A tryptophan sits midway along the long, mostly helical site on this target, a WXG100 family type VII secretion target from Williamsia. The binder was an 81-residue minibinder with two helices. Every structure here was computed, and every verdict on binding is a prediction rather than a laboratory measurement.

Target sequence: MSDGKITYSAGILENLNDITRREAEFTGLIQEMEDLKKSLEGEEGWNPQSESAQAFYGAHGRWTNEVHEIQQVLRTIIARATDGVGDMASTEKSVASMFHG

Starting binder: MSRAEKAEELIEELIEALREYKGKGSGDPEPKQRVVDLYLEIMSEKMEKMKKINREIIEDVEELEEEAEEVVEEAEEEAEQ

Here is the predicted structure of the unmutated complex.
């Protein structure tokens, strides 16, 4: 707990920035794996009909599905938290306006 | 070694395995299997990191919700004066 309203808002903003940064990192990991898949498919001699390639595509598909399910849950949780911060900010403004004179 | 450095090392090994596969031609199945195995290992490392990030976000959301609730409670108490 900090000792002022500005510090109060700074702490909440810092939490929101951390959440945003972690979600971007999560999304970046998804892109990294897609880029690796494209690099593998772009190699001369890669045969998509081979048994090894088919096993790889199966595993990649399952990984992608699991990651997207996690991502959907995270986005819902973050949206709820963001709405709650918006409600808090509106309440603070209402209270602060009572002290102007 | 950090996880980011470990992941970069695995990616470099994957690229090198792909170059070796191209250099030896189509008669040697070992380089192709190694490429797939390295990719699967990278997927496992990324999944573990994603699960850690998920837990960290949930913890940050819980802290944020607690802090927002305290702010609303304080504002409501001031309004009752």
């Amino acid at each position: 707990m900090s000792d002022g309203k500005i510090t109060y808002s700074a702490g909440i903003l810092e939490n929101l920035n951390d959440i945003t940064r972690r979600e971007a990192e999560f999304t970046g990991l998804i892109q990294e794996m897609e880029d690796l898949k494209k690099s593998l498919e772009g190699e001369e001699g890669w045969n998509p009909q081979s048994e090894s390639a088919q096993a790889f595509y199966g595993a990649h598909g399952r990984w992608t599905n699991e990651v997207h399910e996690i991502q959907q849950v995270l986005r819902t949780i973050i949206a709820r938290a963001t709405d709650g911060v918006g409600d808090m900010a509106s309440t603070e403004k209402s209270v602060a306006s009572m002290f102007h004179g | 070694m950090s996880r980011a450095e470990k992941a970069e090392e695995l990616i470099e090994e994957l690229i090198e395995a792909l170059r070796e596969y191209k250099g030896k031609g189509s008669g040697d199945p070992e380089p192709k299997q190694r490429v797939v195995d390295l990719y699967l290992e990278i997927m496992s490392e990324k999944m573990e990191k994603m699960k850690k990030i998920n837990r960290e976000i949930i913890e940050d959301v819980e802290e944020l919700e607690e802090e927002a609730e305290e702010v609303v409670e304080e504002a409501e108490e001031e309004a009752e004066q």

That tryptophan is the target's Trp63. At the start, the binder's second helix supplied most of the interface, with its Met43, Met47 and Met50 gathered around Trp63. Each round made one substitution in the binder and compared it with the reference, meaning the best design so far, initially the starting sequence.

## Round 1

Changing glutamate 67 to leucine left predicted binding about the same. Both side chains rested against target Ile12 from the second helix. Leucine looks like the more natural partner for isoleucine, but glutamate's own methylene groups may already have supplied enough nonpolar contact.

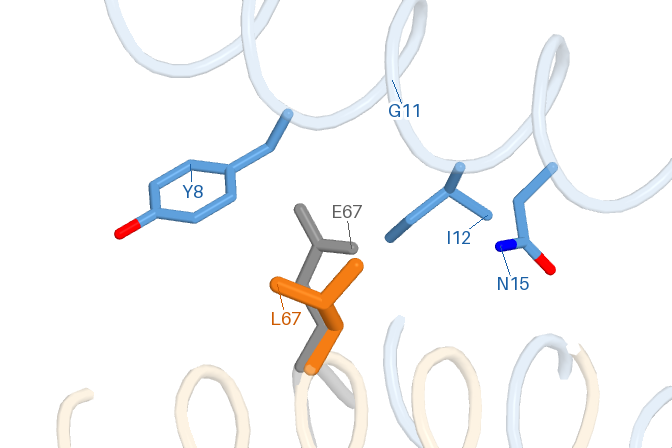
Glutamate 67 to leucine near target Tyr8, Gly11, Ile12 and Asn15, with the old side chain gray, the new one orange and target residues blue. Throughout, dashed lines are the polar contacts of just the one model drawn; a bond that most other predictions lack is treated as absent in the text.

## Round 2

With glutamine 33 changed to methionine, the design came out far ahead in the prediction and became the reference. Gln33, in the second helix, had hydrogen-bonded to target Ser52, whereas methionine found no lasting partner. The binder repositioned, bringing its first-helix Arg3 against target Glu69 and Ile70, and its Lys6 against target Glu66, while binder Val35 left target Leu40. The benefit probably came from this new placement, perhaps made easier by releasing the hydrogen bond.

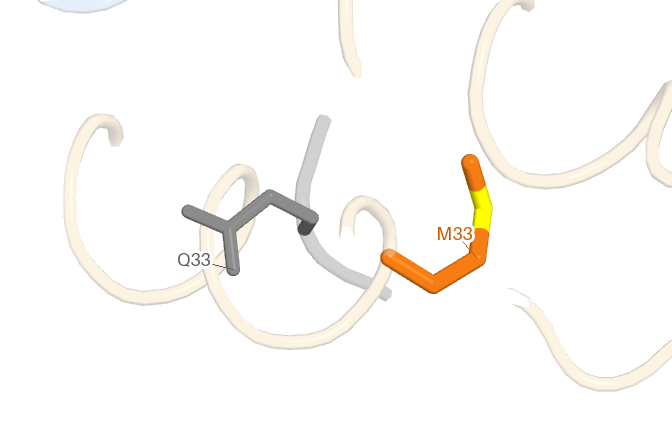
Glutamine 33 to methionine, with the old binder laid onto the new pose and no target residue near enough to draw.

## Round 3

Glutamate 74 to leucine made no real difference to the prediction. Near the end of the second helix, the glutamate had only grazed target Lys5, and leucine made no consistent contact. There was apparently little to gain or lose here.

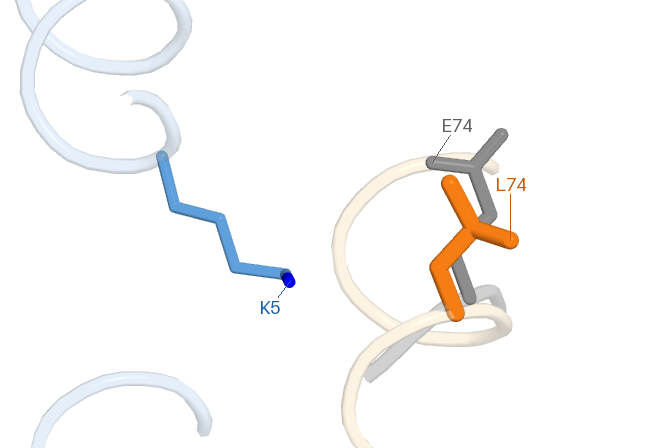
Glutamate 74 to leucine beside target Lys5.

## Round 4

Isoleucine 53 to valine gave a much poorer predicted binder. From the middle of the second helix, Ile53 had touched target Arg22, Glu25 and Phe26. Valine, one carbon smaller, no longer reached Arg22, and binder Ile57 also lost target Ile19. The extra carbon likely helped fill the space between the aromatic ring and the nonpolar stems of the charged residues.

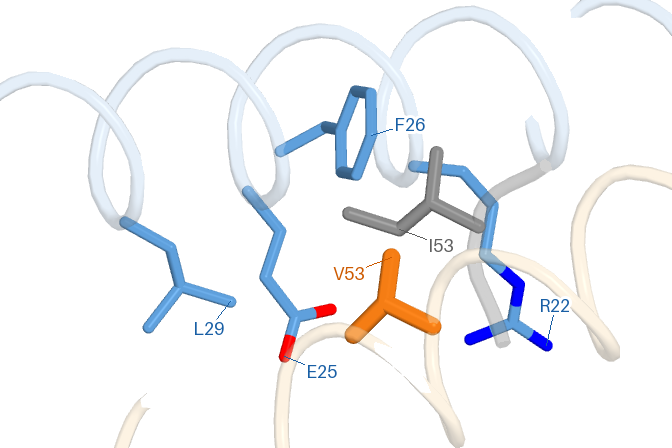
Isoleucine 53 to valine among target Arg22, Glu25, Phe26 and Leu29, with the old binder laid onto the new pose.

## Round 5

After alanine 68 was changed to phenylalanine, the design came out behind in the prediction. The ring kept alanine's contact with target Met88 and added Val85 and Ala89. However, the binder moved, and farther back along the second helix its Met47 and Met50 lost target Trp63 and Val67, respectively. Local bulk may have been accommodated at the expense of central packing.

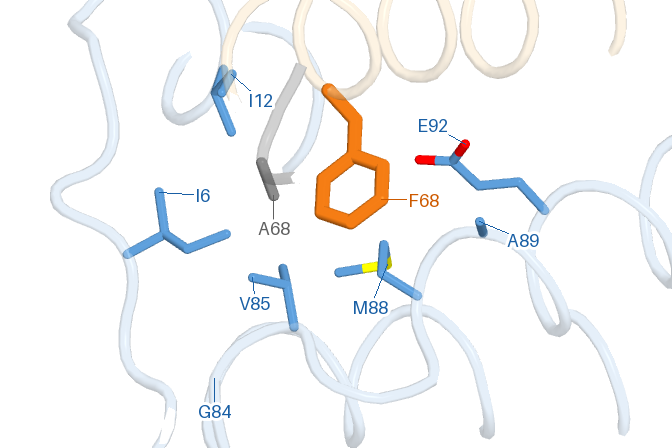
Alanine 68 to phenylalanine near target Ile12, Val85, Met88 and Ala89.

## Round 6

Methionine 43 to glycine produced a design expected to be a weaker binder. Met43 had nestled against target Met33, Leu36 and Phe56, while glycine offered only a backbone hydrogen bond to target Trp63. The binder shifted, and its Arg3 and Lys6 lost the contacts gained in round 2. Glycine probably left a hydrophobic patch uncovered, and it also tends to destabilize helices.

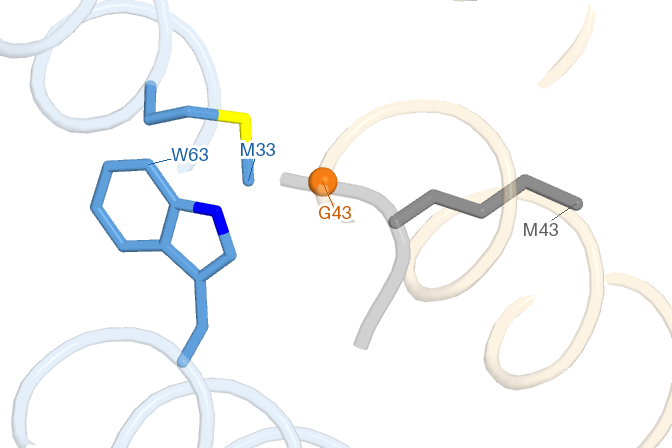
Methionine 43 to glycine near target Met33 and Trp63, with the old binder laid onto the new pose.

## Round 7

The substitution of glutamate 13 to lysine yielded a poorer predicted binder. Glu13, in the first helix, had formed a salt bridge with target Arg62, and lysine had no regular contact. Reversing the charge put a positive group where an attraction to arginine had been, which plausibly explains the decline.

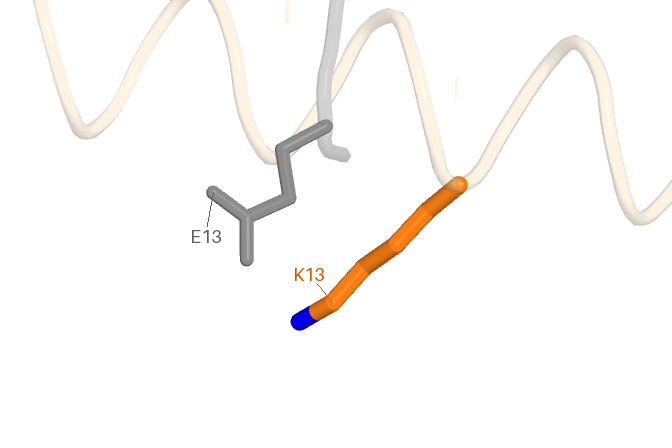
Glutamate 13 to lysine, with the old binder laid onto the new pose and no target residue within drawing range.

## Round 8

Tyrosine 39 to arginine came out behind in the prediction. This second-helix tyrosine had lain against target Leu36, Ser39 and Leu40, hydrogen-bonding to the backbone of the latter two and to target Glu43. Arginine formed a salt bridge with Glu43 but gave up Leu36 and the backbone bonds. The charge pair apparently could not make up for the tyrosine's fit.

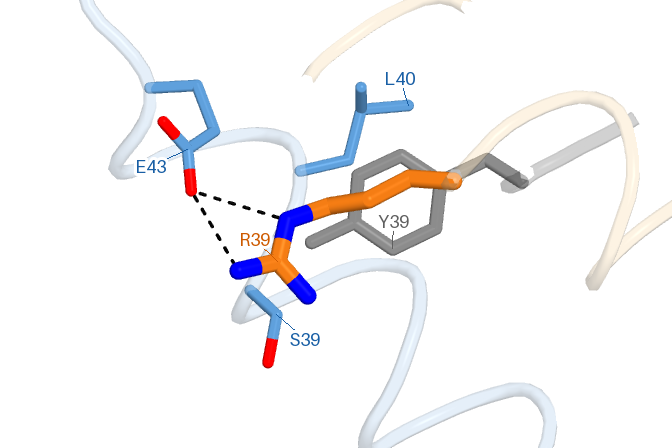
Arginine replacing tyrosine 39 by target Ser39, Leu40 and Glu43, with the old binder laid onto the new pose.

## Round 9

Alanine 75 to methionine left the prediction essentially unchanged. Late in the second helix, alanine had merely brushed target Lys5, Thr91 and Val95. Methionine settled against target Thr91 and Glu92, but binder Ala68 and Val71 lost target Met88 and Glu92, respectively, so the gains and losses may have cancelled.

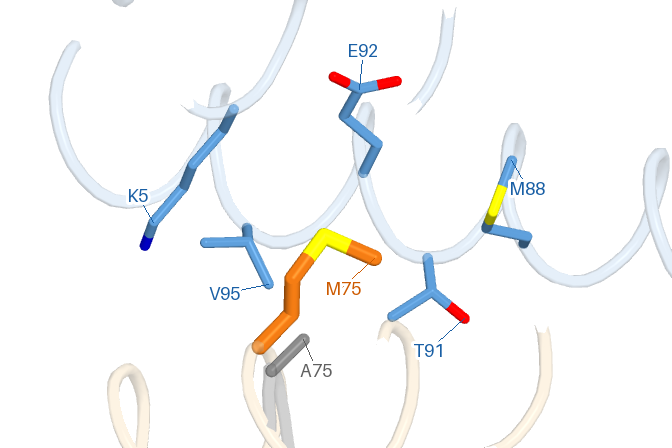
Alanine 75 to methionine near target Lys5, Met88, Thr91, Glu92 and Val95.

## Round 10

Leucine 10 to isoleucine gave a better predicted binder, which became the reference and retained Met33. Both first-helix side chains touched target Arg62 and Trp63, but isoleucine traded target Glu66 for Ala59. Elsewhere, binder Val35 regained target Leu40, and binder Tyr39 reached target Phe56 while giving up its backbone hydrogen bonds. Since the two residues are isomers, shape probably mattered, with isoleucine's earlier branch seating better beside Trp63.

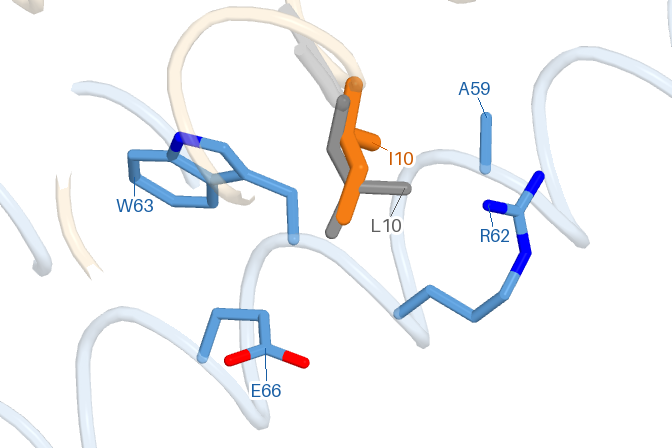
Leucine 10 to isoleucine against target Ala59, Arg62, Trp63 and Glu66.

## Round 11

With aspartate 60 changed to leucine, the design was expected to be a far weaker binder. Asp60, in the second helix, had touched target Ile19 and formed a salt bridge with target Arg22. Leucine kept Ile19, touched target Asp18 and made a backbone hydrogen bond to target Asn15, but could not pair with the arginine. The binder also moved, suggesting that the charge had helped hold it in register.

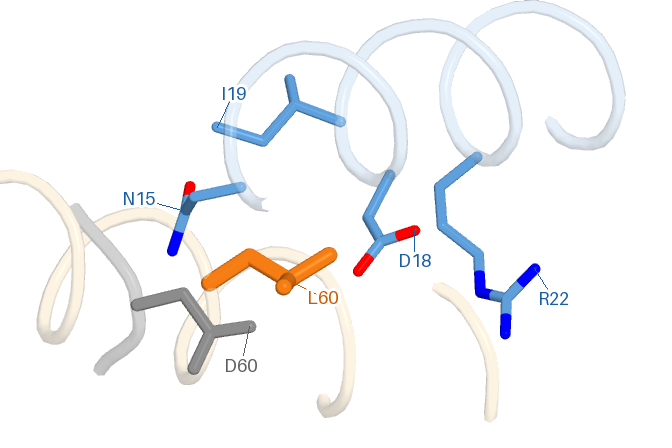
Aspartate 60 to leucine near target Asn15, Asp18, Ile19 and Arg22, with the old binder laid onto the new pose.

## Round 12

The prediction stayed about level for alanine 79 to leucine. At the binder's C-terminal end, leucine kept alanine's contact with target Met98 and added target Val95. Binder Ala75 lost that same valine, so the contact may simply have changed hands.

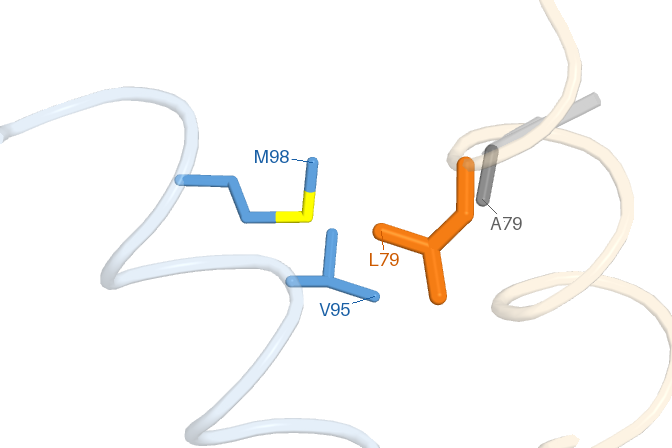
Alanine 79 to leucine beside target Val95 and Met98.

## Round 13

Alanine 68 to proline resulted in a poorer predicted binder. Proline lost alanine's contact with target Met88 and gained none of its own. It lacks the backbone NH needed for helical hydrogen bonding and may have distorted the second helix. Together with round 5, this suggested a need for a small, helix-friendly residue.

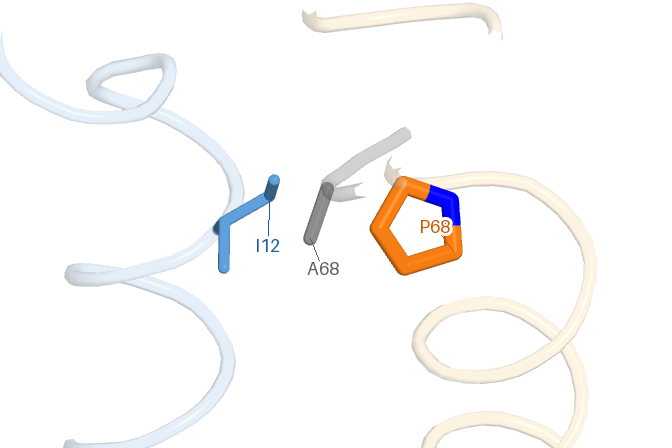
Alanine 68 to proline near target Ile12, with the old binder laid onto the new pose.

## Round 14

Tyrosine 39 to tryptophan came out far behind in the prediction. In this reference, Tyr39 lay against target Leu36 and Phe56. Tryptophan kept Leu36 but exchanged Phe56 for target Ser39 and Leu40, and as the binder shifted, its Met47 lost target Trp63. With arginine also behind, the position seemed to favor tyrosine's particular size and shape over either charge or a larger ring system.

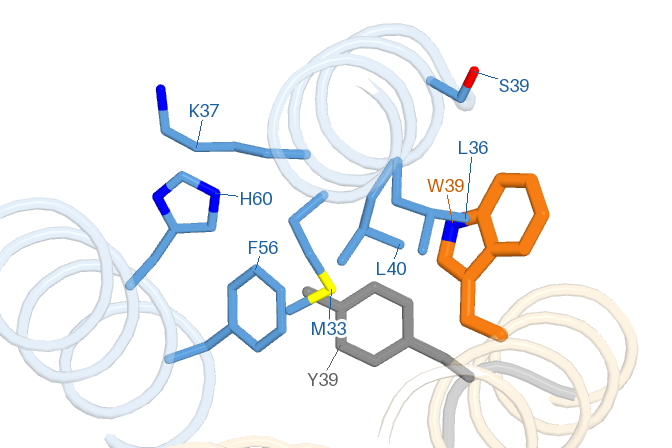
Tyrosine 39 to tryptophan among target Met33, Leu36, Ser39, Leu40 and Phe56.

## Round 15

Changing isoleucine 10 to valine gave a design expected to be a weaker binder. Valine still touched target Arg62 and Trp63 but missed Ala59, as leucine had. Branching close to the backbone was apparently not enough, and isoleucine probably needed its extra carbon as well.

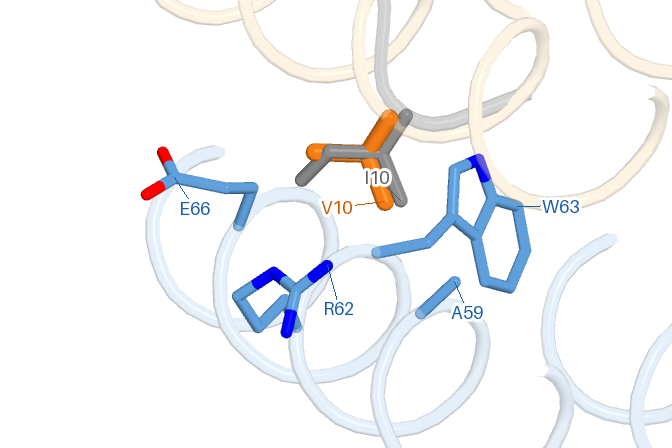
Isoleucine 10 to valine by target Ala59, Arg62, Trp63 and Glu66.

## Round 16

Isoleucine 57 to valine was roughly a tie in the prediction. From the second helix, Ile57 had contacted target Ile19, Arg22, Glu23, Leu74 and Ile78. Valine let go of the charged pair but kept Ile19, Leu74 and Ile78, suggesting that these hydrophobic partners mattered more.

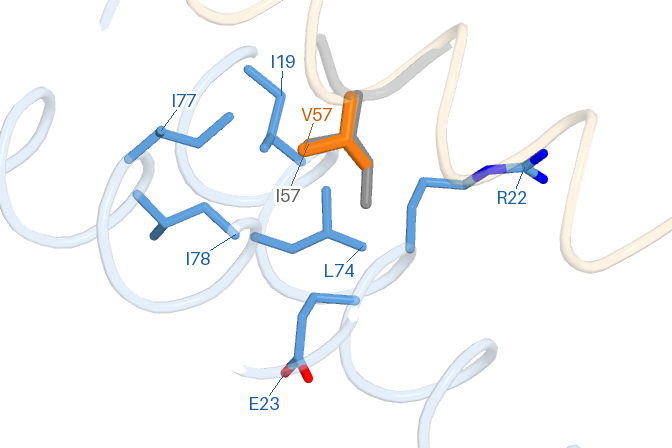
Isoleucine 57 to valine among target Ile19, Arg22, Glu23, Leu74, Ile77 and Ile78.

## Round 17

A much poorer predicted binder came from changing valine 35 to tyrosine. Early in the second helix, Val35 had touched target Leu40 and Glu43. Tyrosine kept both, reached target Gly45 and hydrogen-bonded to the backbone of target Trp46. Meanwhile, binder Tyr39 lost target Phe56 and binder Met47 lost target Trp63. Fitting a ring beside the target's loop may have disturbed more valuable packing.

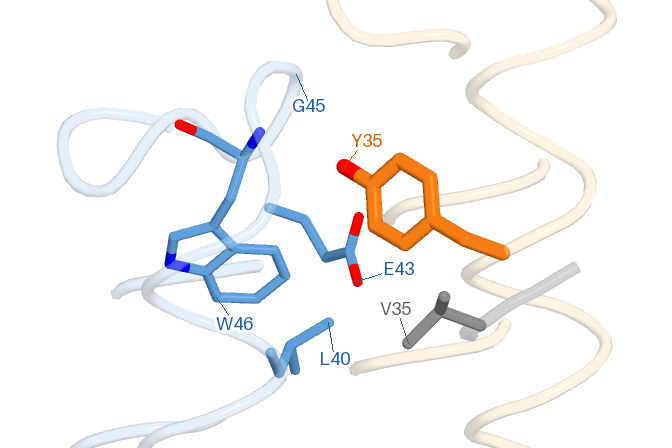
Valine 35 to tyrosine near target Leu40, Glu43, Gly45 and Trp46.

## Round 18

Lysine 46 to arginine had little effect on the prediction. Both second-helix side chains formed a salt bridge with target Glu32 and leaned on target Met33, so either long, positive residue seemed adequate. Binder Asp60 lost its salt bridge with target Arg22 at no evident cost, a caution against blaming round 11 on that bridge alone.

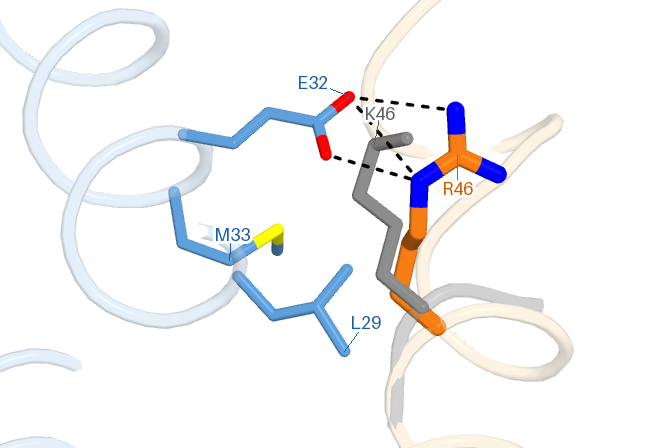
Lysine 46 to arginine beside target Leu29, Glu32 and Met33.

## Round 19

Isoleucine 57 to leucine left the design far behind in the prediction. Leucine retained target Arg22 and Leu74 but lost Ile19, Glu23 and Ile78, and the binder changed position. Valine had preserved Ile19 and Ile78 and was tolerated, so this spot probably required beta-branching, a fork at the first side-chain carbon, more than it required volume.

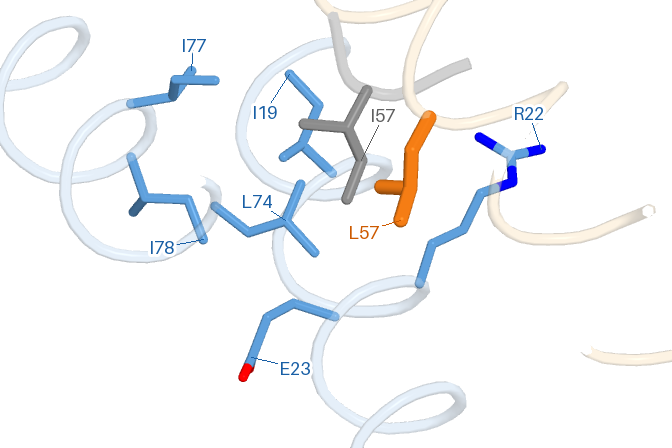
Isoleucine 57 to leucine among target Ile19, Arg22, Glu23, Leu74, Ile77 and Ile78.

## The final design

The best design overall was the reference from round 10, carrying glutamine 33 to methionine and leucine 10 to isoleucine. It was expected to be a far stronger binder than the start, with a confidently modelled interface.

Final sequence: MSRAEKAEEIIEELIEALREYKGKGSGDPEPKMRVVDLYLEIMSEKMEKMKKINREIIEDVEELEEEAEEVVEEAEEEAEQ

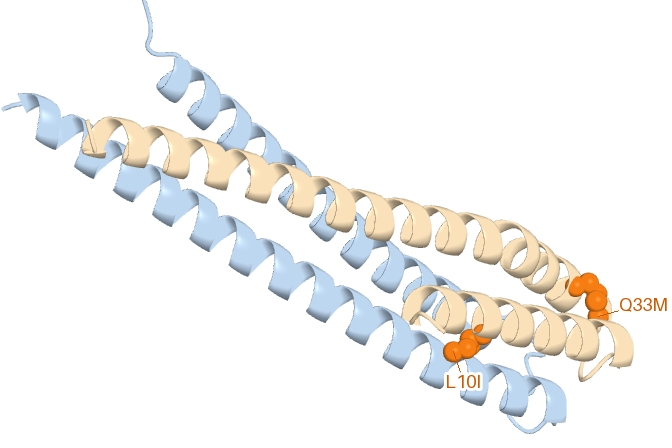
The whole final complex, with the target pale blue, the binder pale orange and the side chains that differ from the start shown as orange spheres.

## What the target wants

The predictions favor closely fitted hydrophobic side chains along both binder helices. Binder position 10 does best with isoleucine, which meets target Ala59, Arg62 and Trp63. On the second helix, they favor a compact valine at 35 by target Leu40, tyrosine at 39 by target Leu36 and Phe56, and methionine at 43 over target Met33. Farther along come isoleucine at 53 by target Phe26, isoleucine or valine at 57 between target Ile19 and Ile78, and alanine at 68 against target Met88. Binder Met47 and Met50 also cover target Trp63, though neither was varied. Methionine is preferred to glutamine at binder position 33, apparently through its effect on overall placement.

Among charged residues, the predictions favor acids at binder positions 13 and 60, facing target Arg62 and Arg22, and accept lysine or arginine at 46, facing target Glu32.

They disfavor shrinking binder positions 10, 43 or 53, placing larger aromatics at 35, 39 or 68, reversing the charge at 13, and using arginine at 39, leucine at 57 or 60, or proline at 68. Extra hydrophobicity at 67, 74, 75 or 79 brings no predicted benefit, and a new local contact is a poor trade if it unsettles the packing around target Trp63.